Minibinder design against a Paenibacillus PemK/MazF toxin

The target is a type II toxin-antitoxin system PemK/MazF family toxin from Paenibacillus.

Target sequence: MNILTDIKRGQVYYADLGTIPDIKKSSVQRGVRPVVIISNDINNKYSPTVNIVPLSTSQKKSMPMHVHLSKDLVGLDYDSIALCEQTSVLDKSSLSQHIITLGSDTMSKIENCIMMQYSIGI

Starting binder sequence: DEIDRELEARVAAVAGQAAAAKTSKAKLWKYWELMSLVADLIKRLKKKGVDTPADKRRLKRLRKLWFEFRAEYLKYLAQQ

The two are predicted to dock like this:
């Protein structure tokens, strides 16, 4: 209850991303995964929804729109990547455990990738 | 404007590196870097204000360059 009202930009939560009916043909991140909150804190306070970027475990091949999160530097259990091309919206009820809060340098990298993906500020 | 001159010099240098890169993956990363540098230049220009005709011409030139680098980026992204 109080935990759900304290959602802030930059926090990482476990979230239930749900199931898509044709899961074998979907490239969209699904299941219970860590997500980074990217929506602003006015939205996070007053809206029933938040905007997120999902995390995945590190991949063998790195892509420029993926932000690498070293487990030791950010405080995660596993090296991860933020899939900045997979921005999405979630109900707050889909969030569960607060894992960590990302620092400003890491958030700036995520922001840049999102801006580049959507041609924002061009 | 010293920062702008440094960024423009970096764009020229990285463009040379992109042209010289021998793999699709190396080109992909260089064109991402070029888009990022040009985006920084655009952001700085907009923050100062785009009021004069010269400002508008510079913005148009930077946008054209950004989309040209983006076209190269997408070309090499498709090869991944």
């Amino acid at each position: 209850m109080n935990i759900l009202t304290d959602i802030k930009r930059g926090q990482v939560y476990y979230a239930d991303l749900g199931t898509i009916p044709d899961i074998k043909k979907s490239s969209v991140q699904r299941g219970v995964r860590p997500v980074v909150i990217i929506s602003n804190d006015i939205n996070n306070k007053y809206s029933p929804t938040v905007n997120i970027v999902p995390l995945s475990t590190s991949q063998k091949k790195s892509m420029p729109m993926h932000v690498h999160l070293s487990k030791d530097l950010v405080g995660l259990d596993y090296d991860s990547i933020a899939l900045c091309e997979q921005t999405s919206v979630l109900d707050k009820s889909s969030l569960s455990q607060h894992i960590i809060t990302l620092g400003s340098d890491t958030m700036s990298k995520i922001e840049n990738c999102i801006m580049m993906q959507y041609s924002i500020g061009i | 404007d010293e920062i702008d001159r440094e960024l423009e010099a970096r764009v020229a240098a990285v463009a040379g590196q992109a042209a010289a890169a021998k793999t699709s993956k190396a080109k992909l990363w260089k064109y991402w870097e070029l888009m990022s540098l040009v985006a920084d230049l655009i952001k700085r220009l907009k923050k100062k204000g785009v009021d004069t005709p010269a400002d508008k011409r510079r913005l148009k030139r930077l946008r054209k360059l950004w989309f040209e680098f983006r076209a190269e980026y997408l070309k090499y992204l498709a090869q991944q």

All structures and binding outcomes here are computational predictions, and none comes from an experiment.

1. Swap in L28S, in helix 2, and the binder is predicted to bind much like the parent sequence, which stays in place. Leucine rests against target M63 and P64, whereas serine only grazes P64. Binder L77 shifts from target M65 to M63 as binder Q80 leaves M63, which may partly compensate.

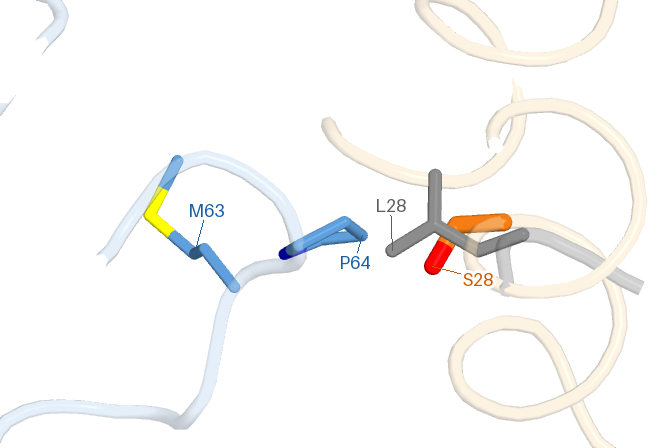
L28S beside target M63 and P64, with the old side chain gray, the new one orange and target residues blue. The close-ups each come from a single predicted structure, whose polar contacts are dashed; the description keeps to bonds found in a majority of the models.

2. The F67Q variant's affinity is estimated to be lower than the parent's. In helix 3, phenylalanine lies against target I122, and a polar amide probably suits that hydrophobic neighbor less well. The candidate cannot be placed reliably on the target, so its contacts are unknown.

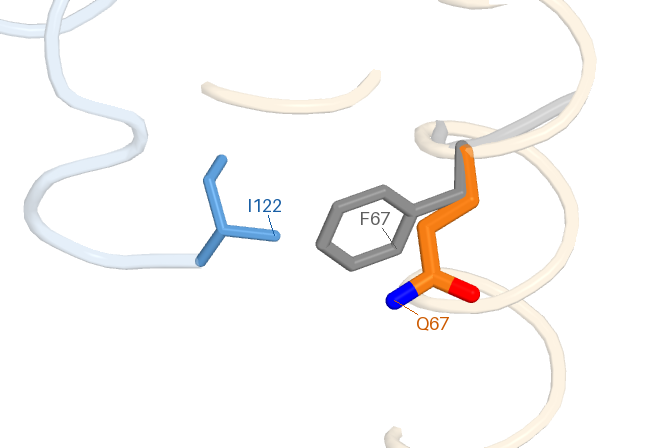
F67Q near target I122, with the variant laid onto the parent's pose.

3. The sequence containing R63W, in helix 3, is predicted to bind far more loosely. Arginine touches target I122 and hydrogen-bonds to its backbone. A rigid indole may be unable to match that flexible reach, although no dependable pose is available to check.

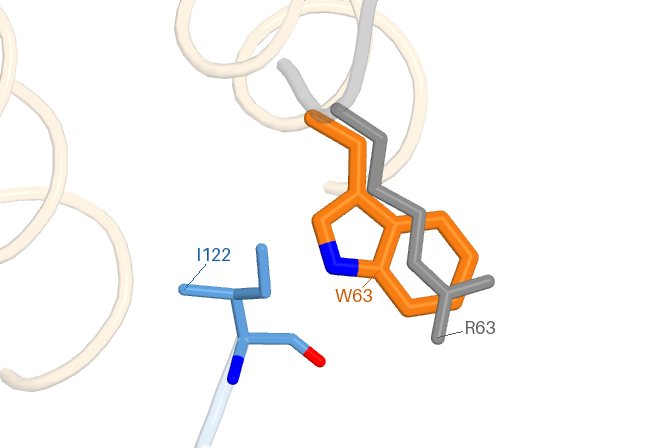
R63W beside target I122.

4. Introduce W32F in helix 2 and R70K in helix 3, and the modelled binder ends up stronger, becoming the parent sequence. F32 keeps tryptophan's contacts with target P64, M65 and M116 but loses C113. Where R70 only brushed target S119, K70 hydrogen-bonds to the backbone of M116 and Q117. Binder K25 also gains a bond to the target S62 backbone, and binder W66 reaches target M116. The added bonds plausibly help, but neither mutation is tested alone.

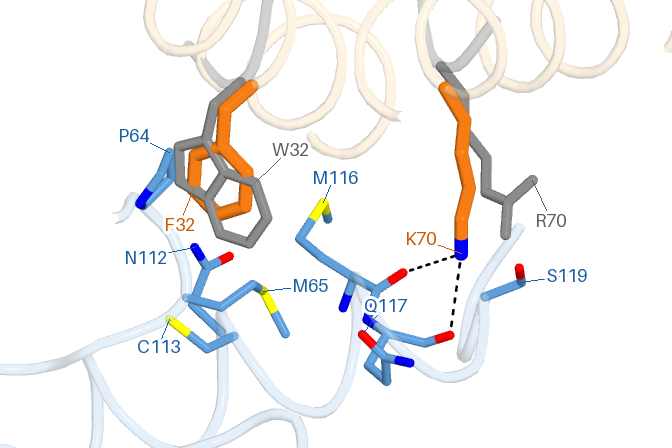
W32F and R70K among target P64, M65, C113, M116, Q117 and S119.

5. The R63N variant's affinity is estimated to be far below the parent's. Asparagine is polar but probably too short to reach target I122 as arginine does, and the candidate's placement is uncertain. Together with R63W, this suggests that neither bulk nor polarity alone replaces a long, positively charged side chain.

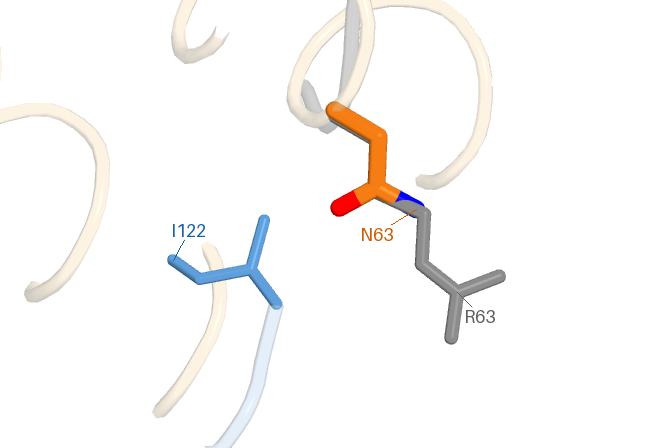
R63N beside target I122.

6. The sequence containing K25R in helix 2 and W66F in helix 3 is predicted to bind more tightly, and both mutations carry forward. R25 keeps the bond to the target S62 backbone and adds packing against K61, though this brings like charges together. F66 covers target M116, S119 and I122, as tryptophan did. Binder A39 now meets target M116, and binder K70 bonds to target S119, suggesting a closer fit that could stem from either mutation.

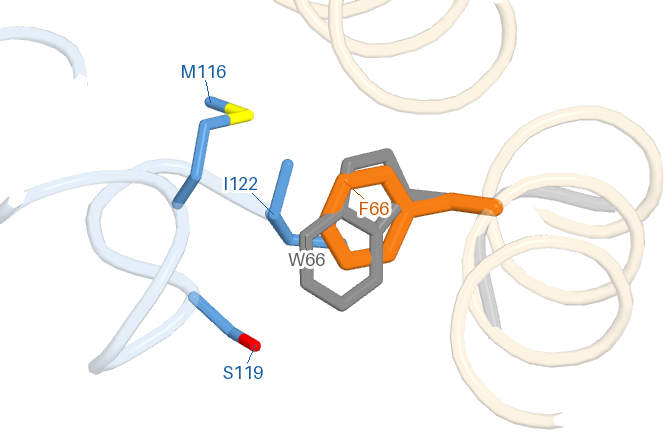
W66F with target M116, S119 and I122.

7. Swap in W29F, in helix 2, together with K70R, and the binder comes out weaker in the prediction. F29 holds target M63 and P64 but loses S62. R70 still bonds to target S119, yet gives up the backbone of M116 and Q117. Lysine appears to fit that backbone better, as in candidate 4, although the smaller ring at 29 may share the cost.

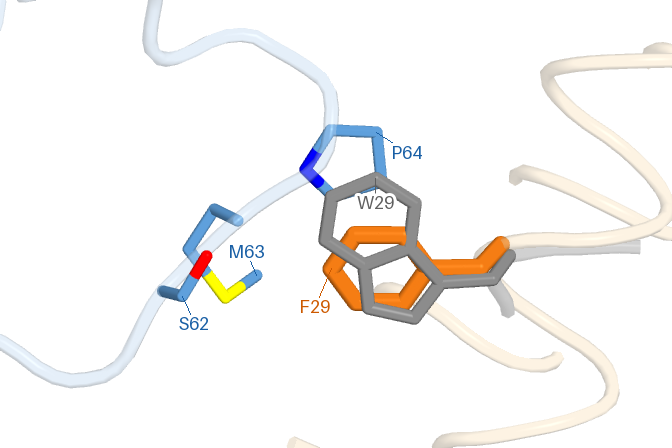
W29F with target S62, M63 and P64.

8. With F32R and, at the binder's C-terminus, Q80H, estimated affinity is far lower than the parent's. R32 still lies against target P64, M65 and M116, and H80 against target M63, so the contacts do not explain the drop. One possibility is the cost of placing arginine's charge among nonpolar side chains.

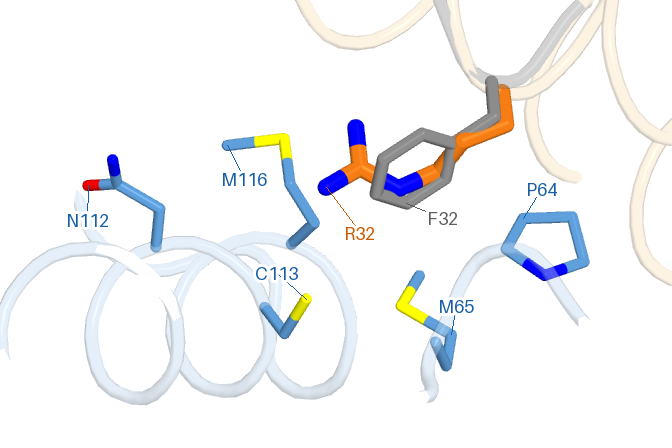
F32R among target P64, M65, N112, C113 and M116.

9. The sequence containing F66M and Y73F, both in helix 3, is expected to bind much more loosely. In the parent, F66 spans target M116, S119 and I122, while Y73 rests on target P64. Losing the flat ring at 66 or the hydroxyl at 73 could matter, but without a trustworthy pose the cause remains open.

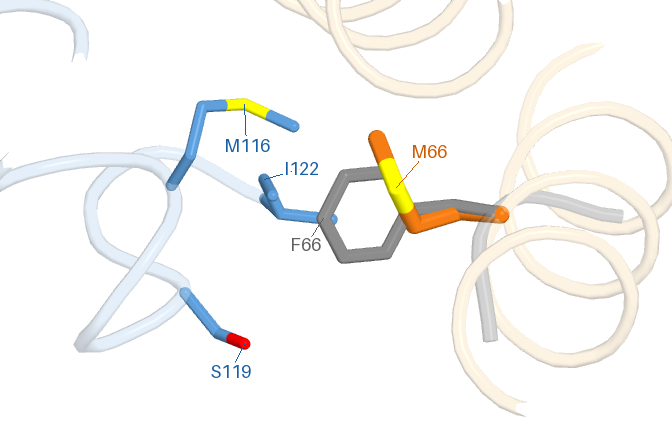
F66M with target M116, S119 and I122.

10. Put in F32Y and F67L, and the modelled binder ends up far weaker. Y32 keeps the same target partners, but L67 has no lasting contact where phenylalanine met target S119 and I122. Target M116 also loses its contacts with binder A39 and K70. Lost packing is a plausible cause, though the new hydroxyl at 32 may also suit its nonpolar surroundings poorly.

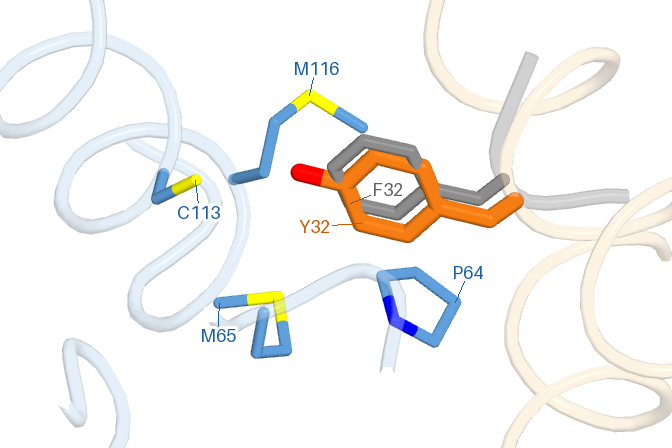
F32Y among target P64, M65, C113 and M116.

11. The R25Y variant's affinity is estimated to be higher, and it becomes the parent sequence. Tyrosine keeps the bond to the target S62 backbone and lies against both K61 and S62. Binder W29 gains a bond to that same backbone, and binder Q80 gains one to target K61. A neutral ring probably helps by supplying packing without repelling the target's lysine.

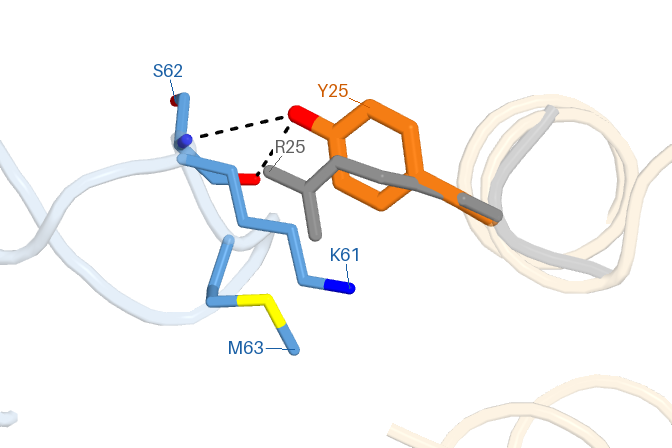
R25Y beside target K61, S62 and M63.

12. The sequence containing L28F and Q80E is predicted to bind far more loosely. F28 touches target M63 and P64 as leucine did. E80 trades glutamine's hydrogen bond with target K61 for a salt bridge and loses M63. These contacts hardly account for so large a drop, but they show that a new salt bridge does not guarantee a gain.

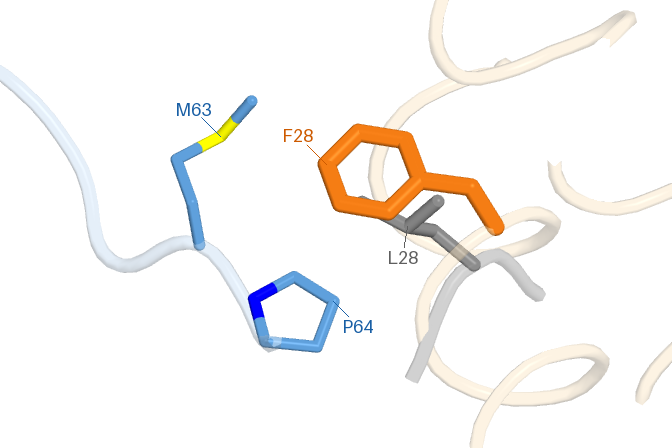
L28F beside target M63 and P64.

13. Swap in S36A in helix 2 and L77F in helix 3, and predicted binding stays about the same, so the parent is retained. Position 36 only skims the target with either side chain. F77 settles against target M63 and E85, where leucine merely grazed M63, while binder A39 loses target M116. These changes may offset each other.

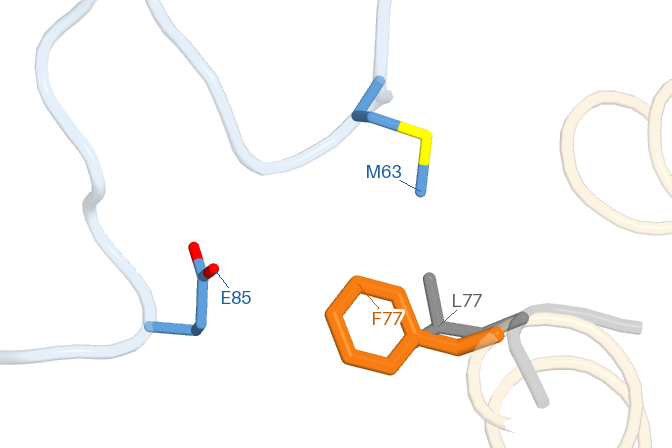
L77F with target M63 and E85.

14. For the K70E and Y73F variant, estimated affinity falls below the parent's. F73 still rests on target P64, but E70 loses lysine's bonds to target M116, Q117 and S119, and binder W29, A39 and F66 also shed contacts. Glutamate cannot donate hydrogen bonds to backbone carbonyls, a likely explanation, although Y73F may contribute.

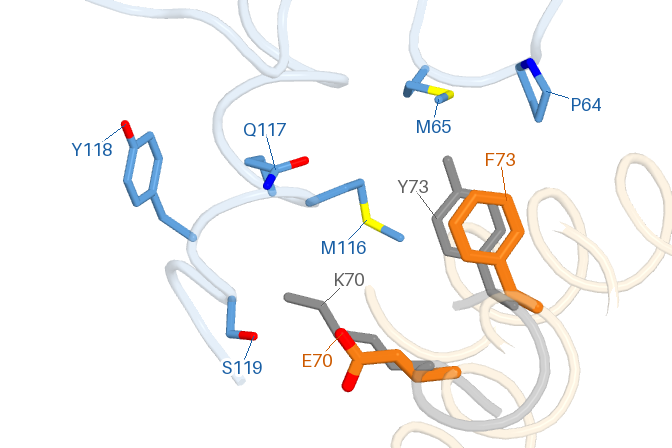
K70E and Y73F with target P64, M116, Q117 and S119.

15. The sequence containing Y25Q and L28S is computed to bind more loosely. Both new side chains only brush the target's K61 to P64 stretch, which their predecessors covered, and binder Q80 lets go of it too. L28S alone changed little in an earlier parent, which points toward Y25Q, but the two losses may compound.

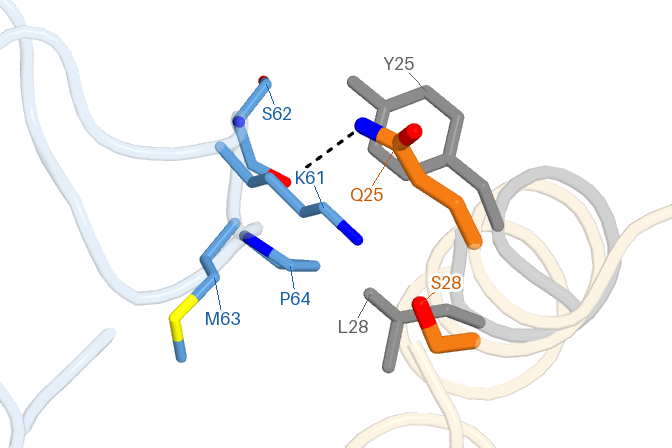
Y25Q and L28S along target K61, S62, M63 and P64.

16. Introduce F32V and M35T, both in helix 2, and the binder is predicted to end up much weaker. V32 retains target P64 but no longer reaches M65 or M116, while T35 still touches M116. Binder L28, W29 and A39 lose contacts as well. Short, beta-branched side chains probably underfill this patch and may also destabilize the helix.

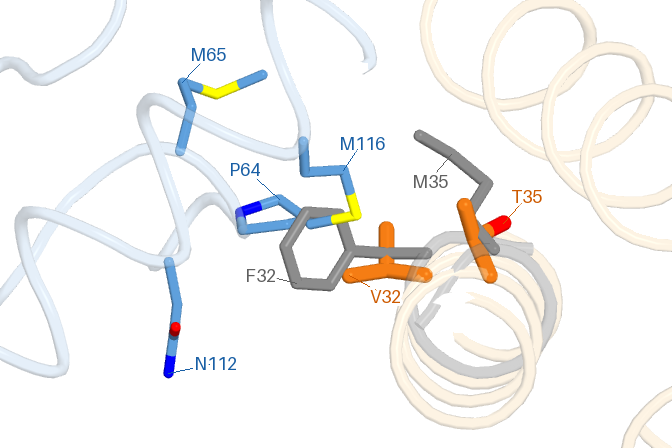
F32V and M35T among target P64, M65, N112 and M116.

17. With F67V and K70A, affinity is estimated to be far lower than the parent's. Neither small residue stays in contact with the target, so the ring's packing on target S119 and I122 disappears along with lysine's hydrogen bonds. Binder K46 and R63 also release target G121 and I122, respectively, suggesting a looser hold on the target's whole tail.

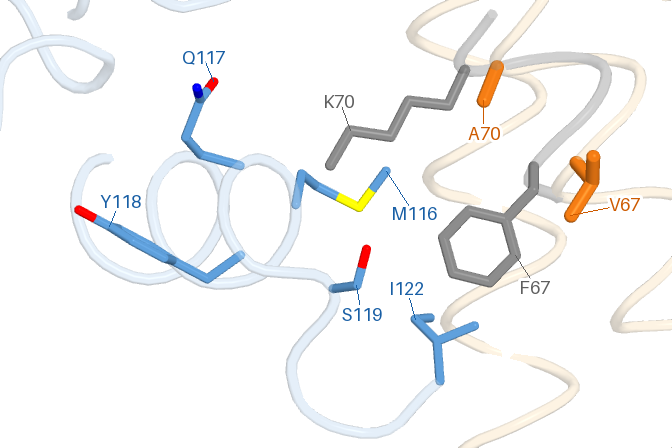
F67V and K70A with target M116, Q117, S119 and I122.

18. The sequence containing Y25H and F66Y is predicted to bind about as tightly as the parent, which is kept. H25 preserves the contact with target K61 and the bond to the S62 backbone. Y66 gains a hydrogen bond to target S119 but loses M116, as do binder A39 and K70. Both rings seem tolerated, though opposing effects could be cancelling.

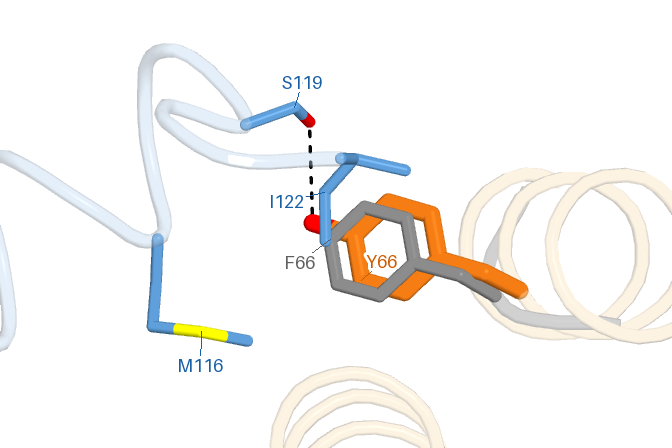
F66Y with target M116, S119 and I122.

The best design overall is candidate 11, which carries K25Y, W32F, W66F and R70K relative to the start. It is predicted to bind far better than the starting binder, and its interface is modelled with confidence.

Final binder sequence: DEIDRELEARVAAVAGQAAAAKTSYAKLWKYFELMSLVADLIKRLKKKGVDTPADKRRLKRLRKLFFEFKAEYLKYLAQQ

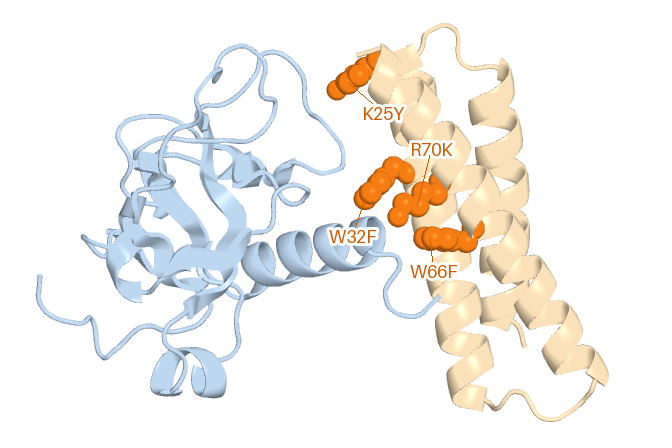
The final complex, with the target pale blue, the binder pale orange and side chains that differ from the start as orange spheres.

The predictions favor a binder that holds two target regions, the K61 to M65 loop and the M116 to I122 end of the chain. Along the loop, they favor a neutral ring at binder position 25 over a positive charge facing target K61, supported by binder L28, W29, Y73 and Q80. Binder F32 bridges the regions with a nonpolar ring, while binder M35 and A39 help cover target M116.

At the target's tail, the predictions favor aromatic rings at binder positions 66 and 67, arginine at 63, and lysine at 70 to donate hydrogen bonds. Binder I42 and K46 add packing and a backbone bond, though neither is varied.

The clearest changes to avoid are R63W, R63N and F67Q, each tested alone. Paired mutations give less direct evidence against charged, hydroxyl-bearing or small residues at 32, smaller aliphatic residues at 67, and replacing K70.